# Tuning a minibinder against MraZ

The target was MraZ, a bacterial transcriptional regulator, and the starting design was a 65-residue minibinder with four helices.

Target sequence: MFIGEYQHAIDGKGRLAIPAKFRKQLARQAVVTRGLDNCLFVYPLTEWKELAEKLAALPMSQANSRAFARLMLAGAMDVDMDSQGRVLLPEYLREYAGLKKETVVVGLFNRLEIWDRTVWEKYRTKTEKQAEQIAEQMGELGV

Starting binder: SKEMLRAILLMGPTATFLGLQKYAKRNGGMSEEEMQKLYNRFWDAFLELIKEDPDFWDEVRKNNQ

Predicted structure:
Amino acid sequence: MFIGEYQHAIDGKGRLAIPAKFRKQLARQAVVTRGLDNCLFVYPLTEWKELAEKLAALPMSQANSRAFARLMLAGAMDVDMDSQGRVLLPEYLREYAGLKKETVVVGLFNRLEIWDRTVWEKYRTKTEKQAEQIAEQMGELGV
Amino acid sequence: SKEMLRAILLMGPTATFLGLQKYAKRNGGMSEEEMQKLYNRFWDAFLELIKEDPDFWDEVRKNNQ
Repeated sequence: MFIGEYQHAIDGKGRLAIPAKFRKQLARQAVVTRGLDNCLFVYPLTEWKELAEKLAALPMSQANSRAFARLMLAGAMDVDMDSQGRVLLPEYLREYAGLKKETVVVGLFNRLEIWDRTVWEKYRTKTEKQAEQIAEQMGELGV
Repeated sequence: SKEMLRAILLMGPTATFLGLQKYAKRNGGMSEEEMQKLYNRFWDAFLELIKEDPDFWDEVRKNNQ
């Protein structure tokens, strides 16, 4: 289970070190794709396969289902973690997320998210009250 | 309520799962199995809204731009 926030930098070749705490659970083979908020989603291969099956089952006759499936599936790239715990982020994904040198890697249970540091700081400030509200409402939803 | 769940899901999966993390901490650090079930429940609901609600996906994108 991925938990925590870690700041890391992308090197001159587009490689990002995975936080050491996350490397065992992520394993060598991972999938990186577009996130929903100008970030990247990173999944262990096994977790990706489960999500990809759900995405592939969306009805392609519907515009929103096609758009969402295309965002996630067509953007996906398998990546291997090297012996130093780094993954190569394809240029089109770095451009999509607006990644510069400084990043934040965020653990969200079954996935990691990679954010540009400045974008993450703005996003977290904006959504801090939303996350608090969601936590309070979980009990009312019968969870 | 159904309206409450939709309002949460409109915030997108990142905000939703940050809220799940806060909830779990308040309730004594829910088990990994319990967290996985909640994670799957919210993803299933999100995808169902993508399929059933023609405005949902556009509203999600507006809220997260």

Every structure described here, and every gain, loss or tie in binding, was computed rather than measured.

In the starting model, the binder's first helix laid M4, I8 and M11 along the target helix that includes Q130, I134 and L141. Its second helix reached the target's strands, where binder T14 hydrogen-bonded to target E113, and it also carried R26, which formed a salt bridge with target E132. From the third helix, F46, L47 and I50 gathered around target F68, joined by W57 from the fourth.

Each mutant was made from the best design so far, called the incumbent, and compared with it. Mutations always refer to binder positions.

## 1. W57F

For the W57F mutant, we would expect binding on par with that of the incumbent, the starting design. In the binder's fourth helix, tryptophan had packed against target L36, N64, F68 and L71. The smaller phenylalanine exchanged L71 for A67 and kept the rest, while binder F42 lost touch with target L141. A single aromatic ring seemed an adequate substitute on this largely nonpolar patch, but with no gain, W57 stayed.

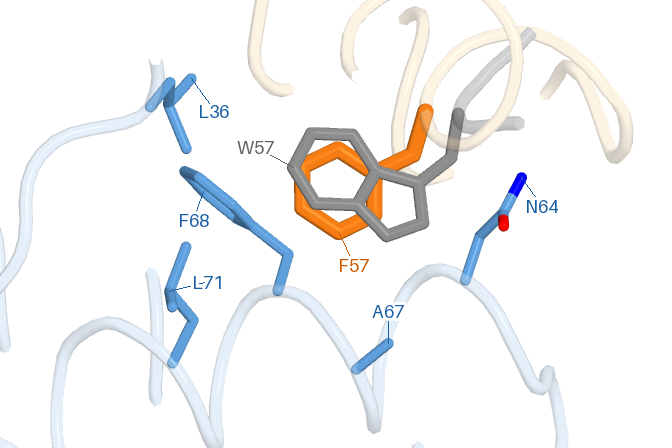
W57F is shown with the old side chain in gray, the new one in orange, and target L36, N64, A67, F68 and L71 in blue. In every panel, a dashed line is a polar contact in that particular model; the text follows the consensus of the predictions, so the two can differ.

## 2. W57L

In the W57L mutant, the binder's predicted hold on the target was essentially unchanged. Leucine is hydrophobic but lacks tryptophan's broad, flat face, and it retained only target F68, giving up L36, N64 and L71. The contacts do not explain why that loss cost so little. The mutation was not kept.

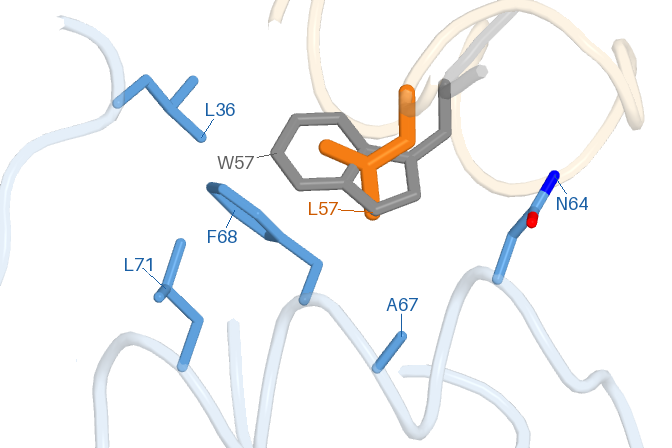
A close-up shows W57L with target L36, N64, A67, F68 and L71.

## 3. L5Y

Against the incumbent, L5Y was predicted to leave binding about where it was. Leucine in the first helix had only grazed target L141, whereas the longer tyrosine packed against it. However, binder F42 lost its own contact with L141, and binder F17 left target R111. The gain and the losses may have cancelled, and L5 remained.

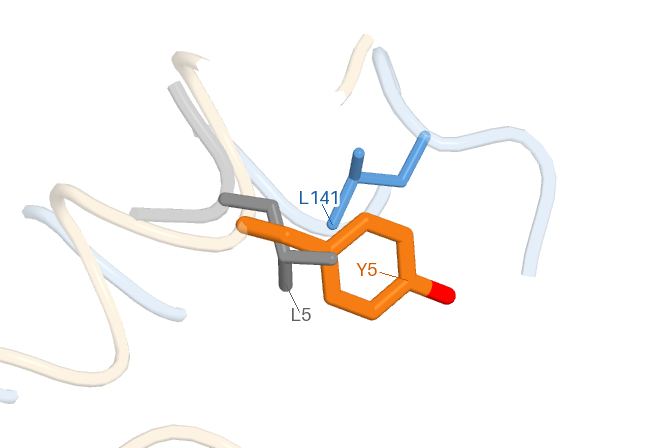
L5Y is drawn beside target L141.

## 4. R26F

Swapped into the incumbent, R26F did not appreciably alter modelled binding. The mutation replaced the second helix's salt bridge to target E132 with packing on target A135. Elsewhere, binder K51 gained a backbone hydrogen bond with target Q62, and binder F42 parted from target L141. Trading a charge pair for a nonpolar contact appeared roughly even, so arginine stayed.

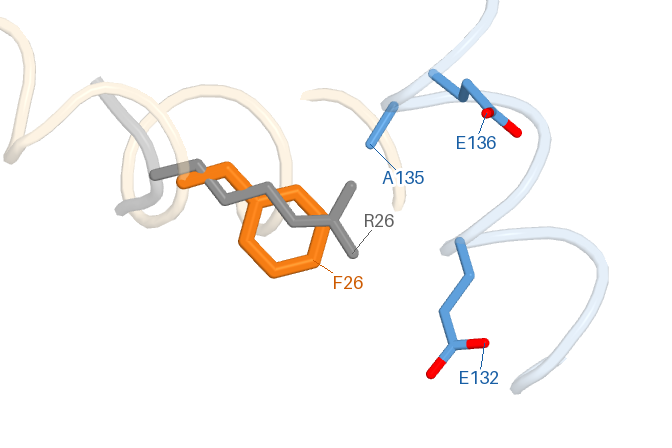
R26F appears with target E132, A135 and E136.

## 5. M4W

In this model, M4W appeared to leave the binder no better or worse at binding. The flexible methionine in the first helix had touched target Q137, E140 and L141, but the rigid tryptophan met only Q137. Distant contacts shifted too: binder F17 moved from target R111 to L108, binder Q21 lost its hydrogen bond to the backbone of target G107, and binder E32 and Q36 picked up target I3 and M1, respectively. Extra bulk seemed to rearrange the fit without improving it, and M4 was retained.

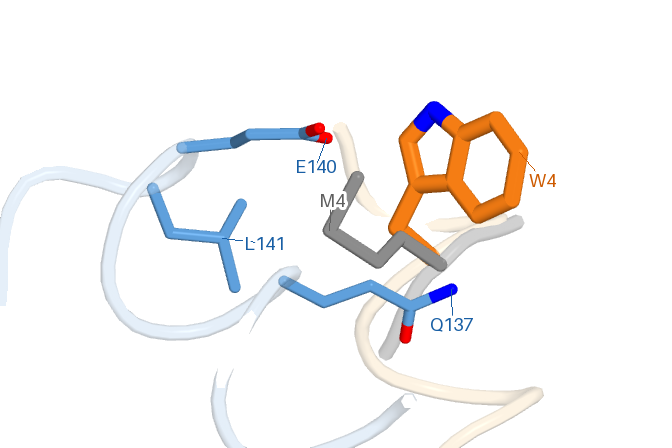
The view of M4W includes target Q137, E140 and L141.

## 6. R26Q

The binder with R26Q roughly matched the incumbent in predicted affinity. Neutral glutamine could not form the salt bridge and only brushed target E132 and A135, while nearby binder K22 added packing on A135. Together with R26F, this suggested that the bridge contributed little on balance, as is common when charges compete with water. The incumbent stood.

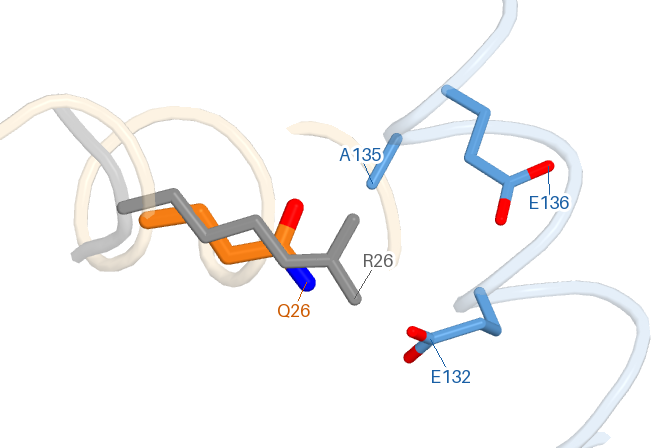
R26Q is shown near target E132, A135 and E136.

## 7. L47S

For the L47S mutant, we would expect about the same binding as the incumbent's. Leucine in the third helix had rested on target K54 and F68, whereas the small, polar serine scarcely reached target L58 and F68. Binder F42 also lost target M138 and L141. New packing by binder W43, I50 and W57, on target L36, S65 and A67 respectively, may have compensated. L47 stayed.

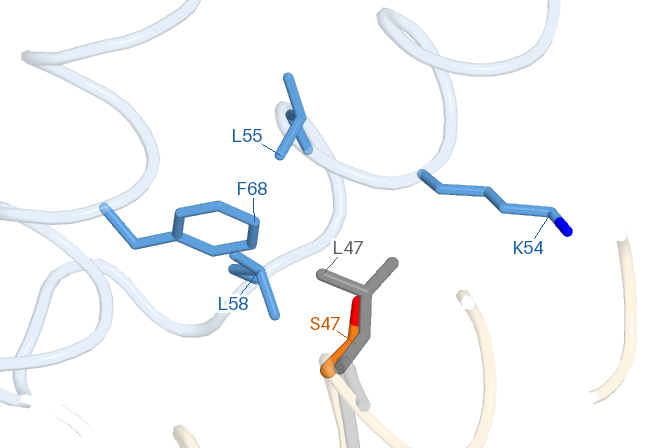
A close-up places L47S among target K54, L55, L58 and F68.

## 8. K22D

With K22D, the computed grip on the target was much the same. This charge reversal in the second helix moved the residue's packing from target A131 to A135. Binder R26 also settled on A135 and lost its salt bridge to target E132. An aspartate near that glutamate might have been repelled, but no clear penalty emerged, again suggesting a tolerant edge of the interface. The mutation was set aside.

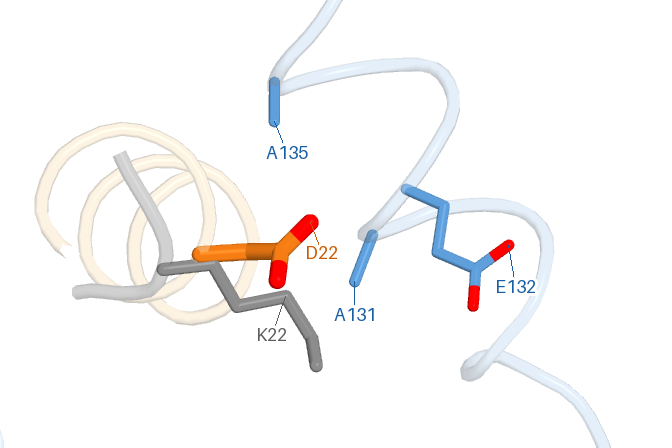
K22D is drawn with target A131, E132 and A135.

## 9. N64V

Relative to the incumbent, N64V was predicted to make little difference to binding. Near the end of the binder's fourth helix, asparagine and valine both packed on target D37, so the polar amide seemed dispensable. Hydrogen bonds appeared between binder T14 and target D37 and, through the backbone, between binder K51 and target Q62. They brought no clear benefit, and the starting design remained the incumbent.

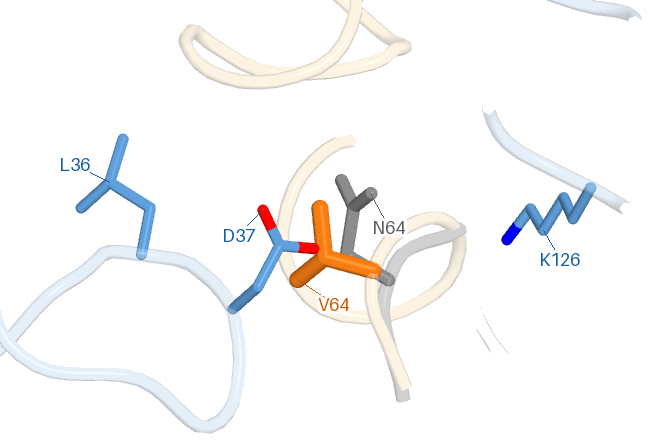
The binder's N64V appears with target L36, D37 and K126.

## 10. W57Y

Introduced into the incumbent, W57Y strengthened modelled binding. Tyrosine kept tryptophan's contacts with target L36, N64 and F68 and exchanged L71 for A67. Elsewhere, binder L5 packed on target L141, binder P13 met target F41, and binder T14 hydrogen-bonded to target D37, while binder E32 left target M1.

Phenylalanine had touched the same residues from position 57 without a gain, so ring size alone could not account for the result. Tyrosine's hydroxyl may have suited the partly polar surroundings or subtly shifted the binder, although no hydrogen bond from it was seen. This mutant became the incumbent.

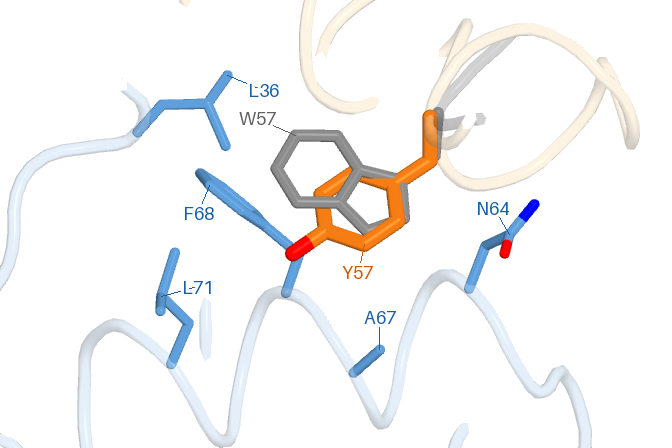
W57Y is shown against target L36, N64, A67, F68 and L71.

## 11. L38I

In this model, L38I appeared to make the binder better at binding its target. Leucine and isoleucine both packed from the third helix onto target V143, so the local contact did not explain the gain. Farther off, binder I8 reached target Q137, binder F17 packed on target L108, and binder A15 formed a backbone hydrogen bond with target Y123 while leaving Q130. The recently gained packing of binder L5 and P13 disappeared.

Isoleucine branches closer to the backbone than leucine does, which may have adjusted how the helices sat. L38I was carried forward alongside W57Y.

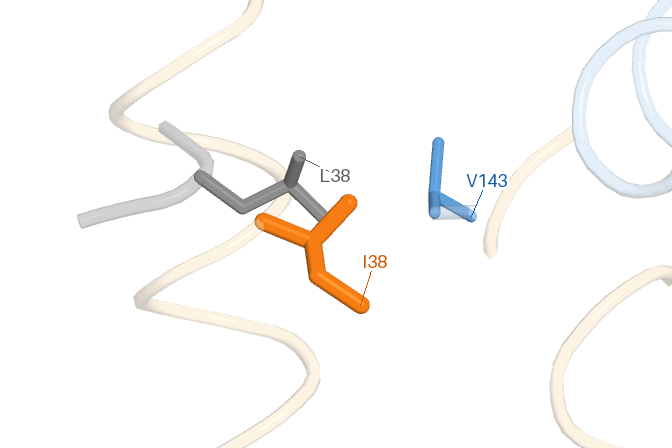
A close-up shows L38I beside target V143.

## 12. N40L

The binder with N40L was predicted to outbind the incumbent. Asparagine in the third helix had made no lasting contact with the target, whereas leucine packed against target N110. Binder L47 also gained packing on target L51, and binder R61 hydrogen-bonded to target N64.

A nonpolar side chain can lie against a polar residue, and leucine generally favors a helix more than asparagine does. Either effect could have helped. The incumbent became W57Y/L38I/N40L.

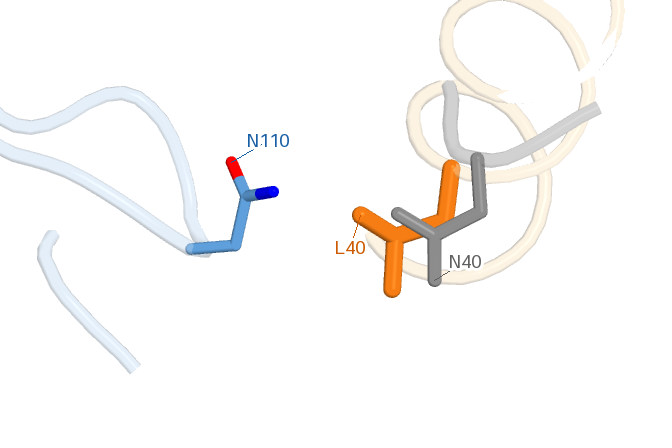
N40L is drawn next to target N110.

## 13. L5M

For the L5M mutant, expected binding was level with the incumbent's. Methionine, like leucine, made only glancing contact with target L141. As with L5Y, a different side chain at this apparently peripheral first-helix position offered no advantage, and leucine stayed.

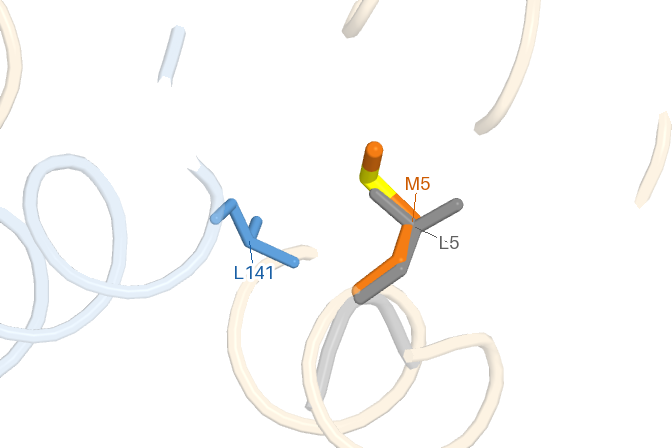
L5M appears with target L141.

## 14. A7S

In the A7S mutant, the predicted hold on the target hardly changed. Alanine in the first helix had just skimmed target Q137, and serine's hydroxyl formed a hydrogen bond with it. Such a bond replaces bonds to water, which may be why it yielded no net gain. A7 was retained.

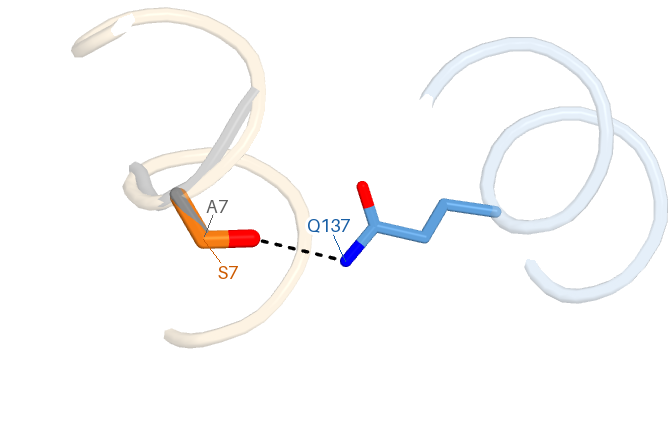
The view of A7S includes target Q137.

## 15. T16I

Against the incumbent, T16I was predicted to give an equally good binder. Threonine in the second helix lay at the fringe of target I134 and M138. Isoleucine was chemically suited to these nonpolar residues but engaged them no more closely, probably leaving its added hydrophobicity unused. The mutation was not adopted.

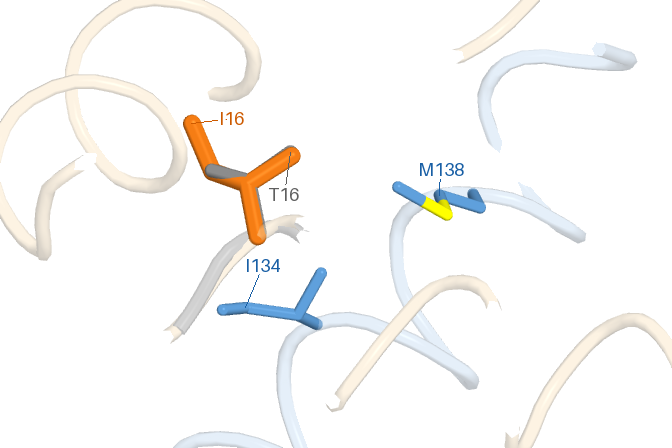
T16I is shown near target I134 and M138.

## 16. Q36N

Swapped into the incumbent, Q36N left computed binding about the same. Both amides packed from the third helix against target M1 and F109, suggesting that glutamine's extra carbon was not needed to reach them. Q36 stayed.

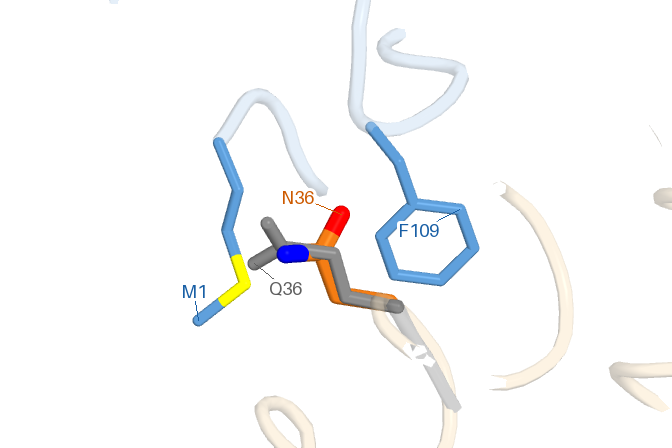
Q36N is drawn with target M1 and F109.

## 17. L40D

In this model, L40D appeared to leave the binder worse at binding the target. Aspartate made only marginal contact with target N110, where leucine had packed. The other contacts that had arrived with leucine also vanished: binder L47 with target L51, and binder R61 with target N64.

Aspartate resembles the original asparagine in being short, polar and unfavorable within a helix, and its charge makes it costly to shield from water. The result supported the inference that this position favored a helix-friendly, nonpolar residue. L40 was kept.

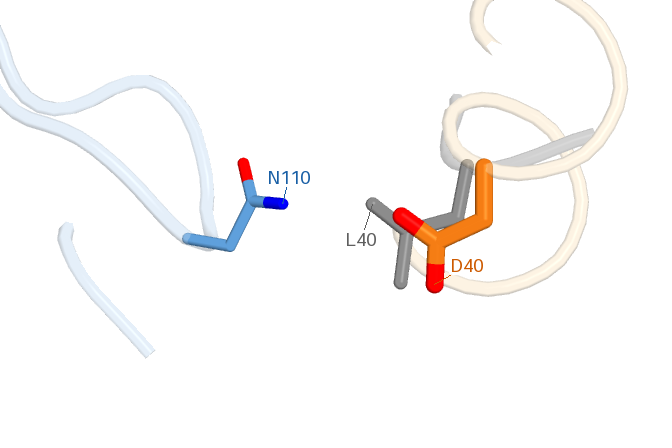
A close-up shows L40D beside target N110.

## The resulting design

The best design overall was W57Y/L38I/N40L. It was predicted to bind far better than the starting design, and its interface was modelled with confidence.

Final binder: SKEMLRAILLMGPTATFLGLQKYAKRNGGMSEEEMQKIYLRFWDAFLELIKEDPDFYDEVRKNNQ

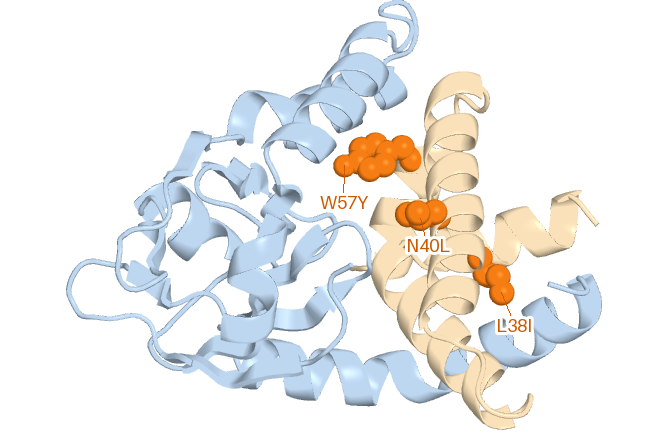
The whole final complex is shown with the target in pale blue, the binder in pale orange, and the side chains that differ from the start as orange spheres.

## What MraZ wants from a binder

The predictions favored a broad, mostly nonpolar interface. Binder F46, L47, I50 and Y57 surrounded target F68, while binder M4, I8, M11, L20, Y23 and F42 covered the target stretch from Q130 to V143. Binder F17, M35 and Y39 met target F109. Hydrogen bonds from binder T14 and Y39, to target E113 and R111 respectively, were present in both the first and final models. Most of these binder positions were never varied, so their importance is inferred from contacts alone.

The clearest computed preferences were for tyrosine at binder position 57, against target L36, N64, A67 and F68; isoleucine at 38, against target V143; and leucine at 40, against target N110. Binder positions 4, 5, 7, 16, 22, 26, 36, 47 and 64 tolerated the substitutions tried without benefiting from them.

The predictions argued against a short polar or acidic side chain at binder position 40. They also gave no reason to add bulk or hydrogen bonds at the edges for their own sake, since a new contact often left expected binding unchanged.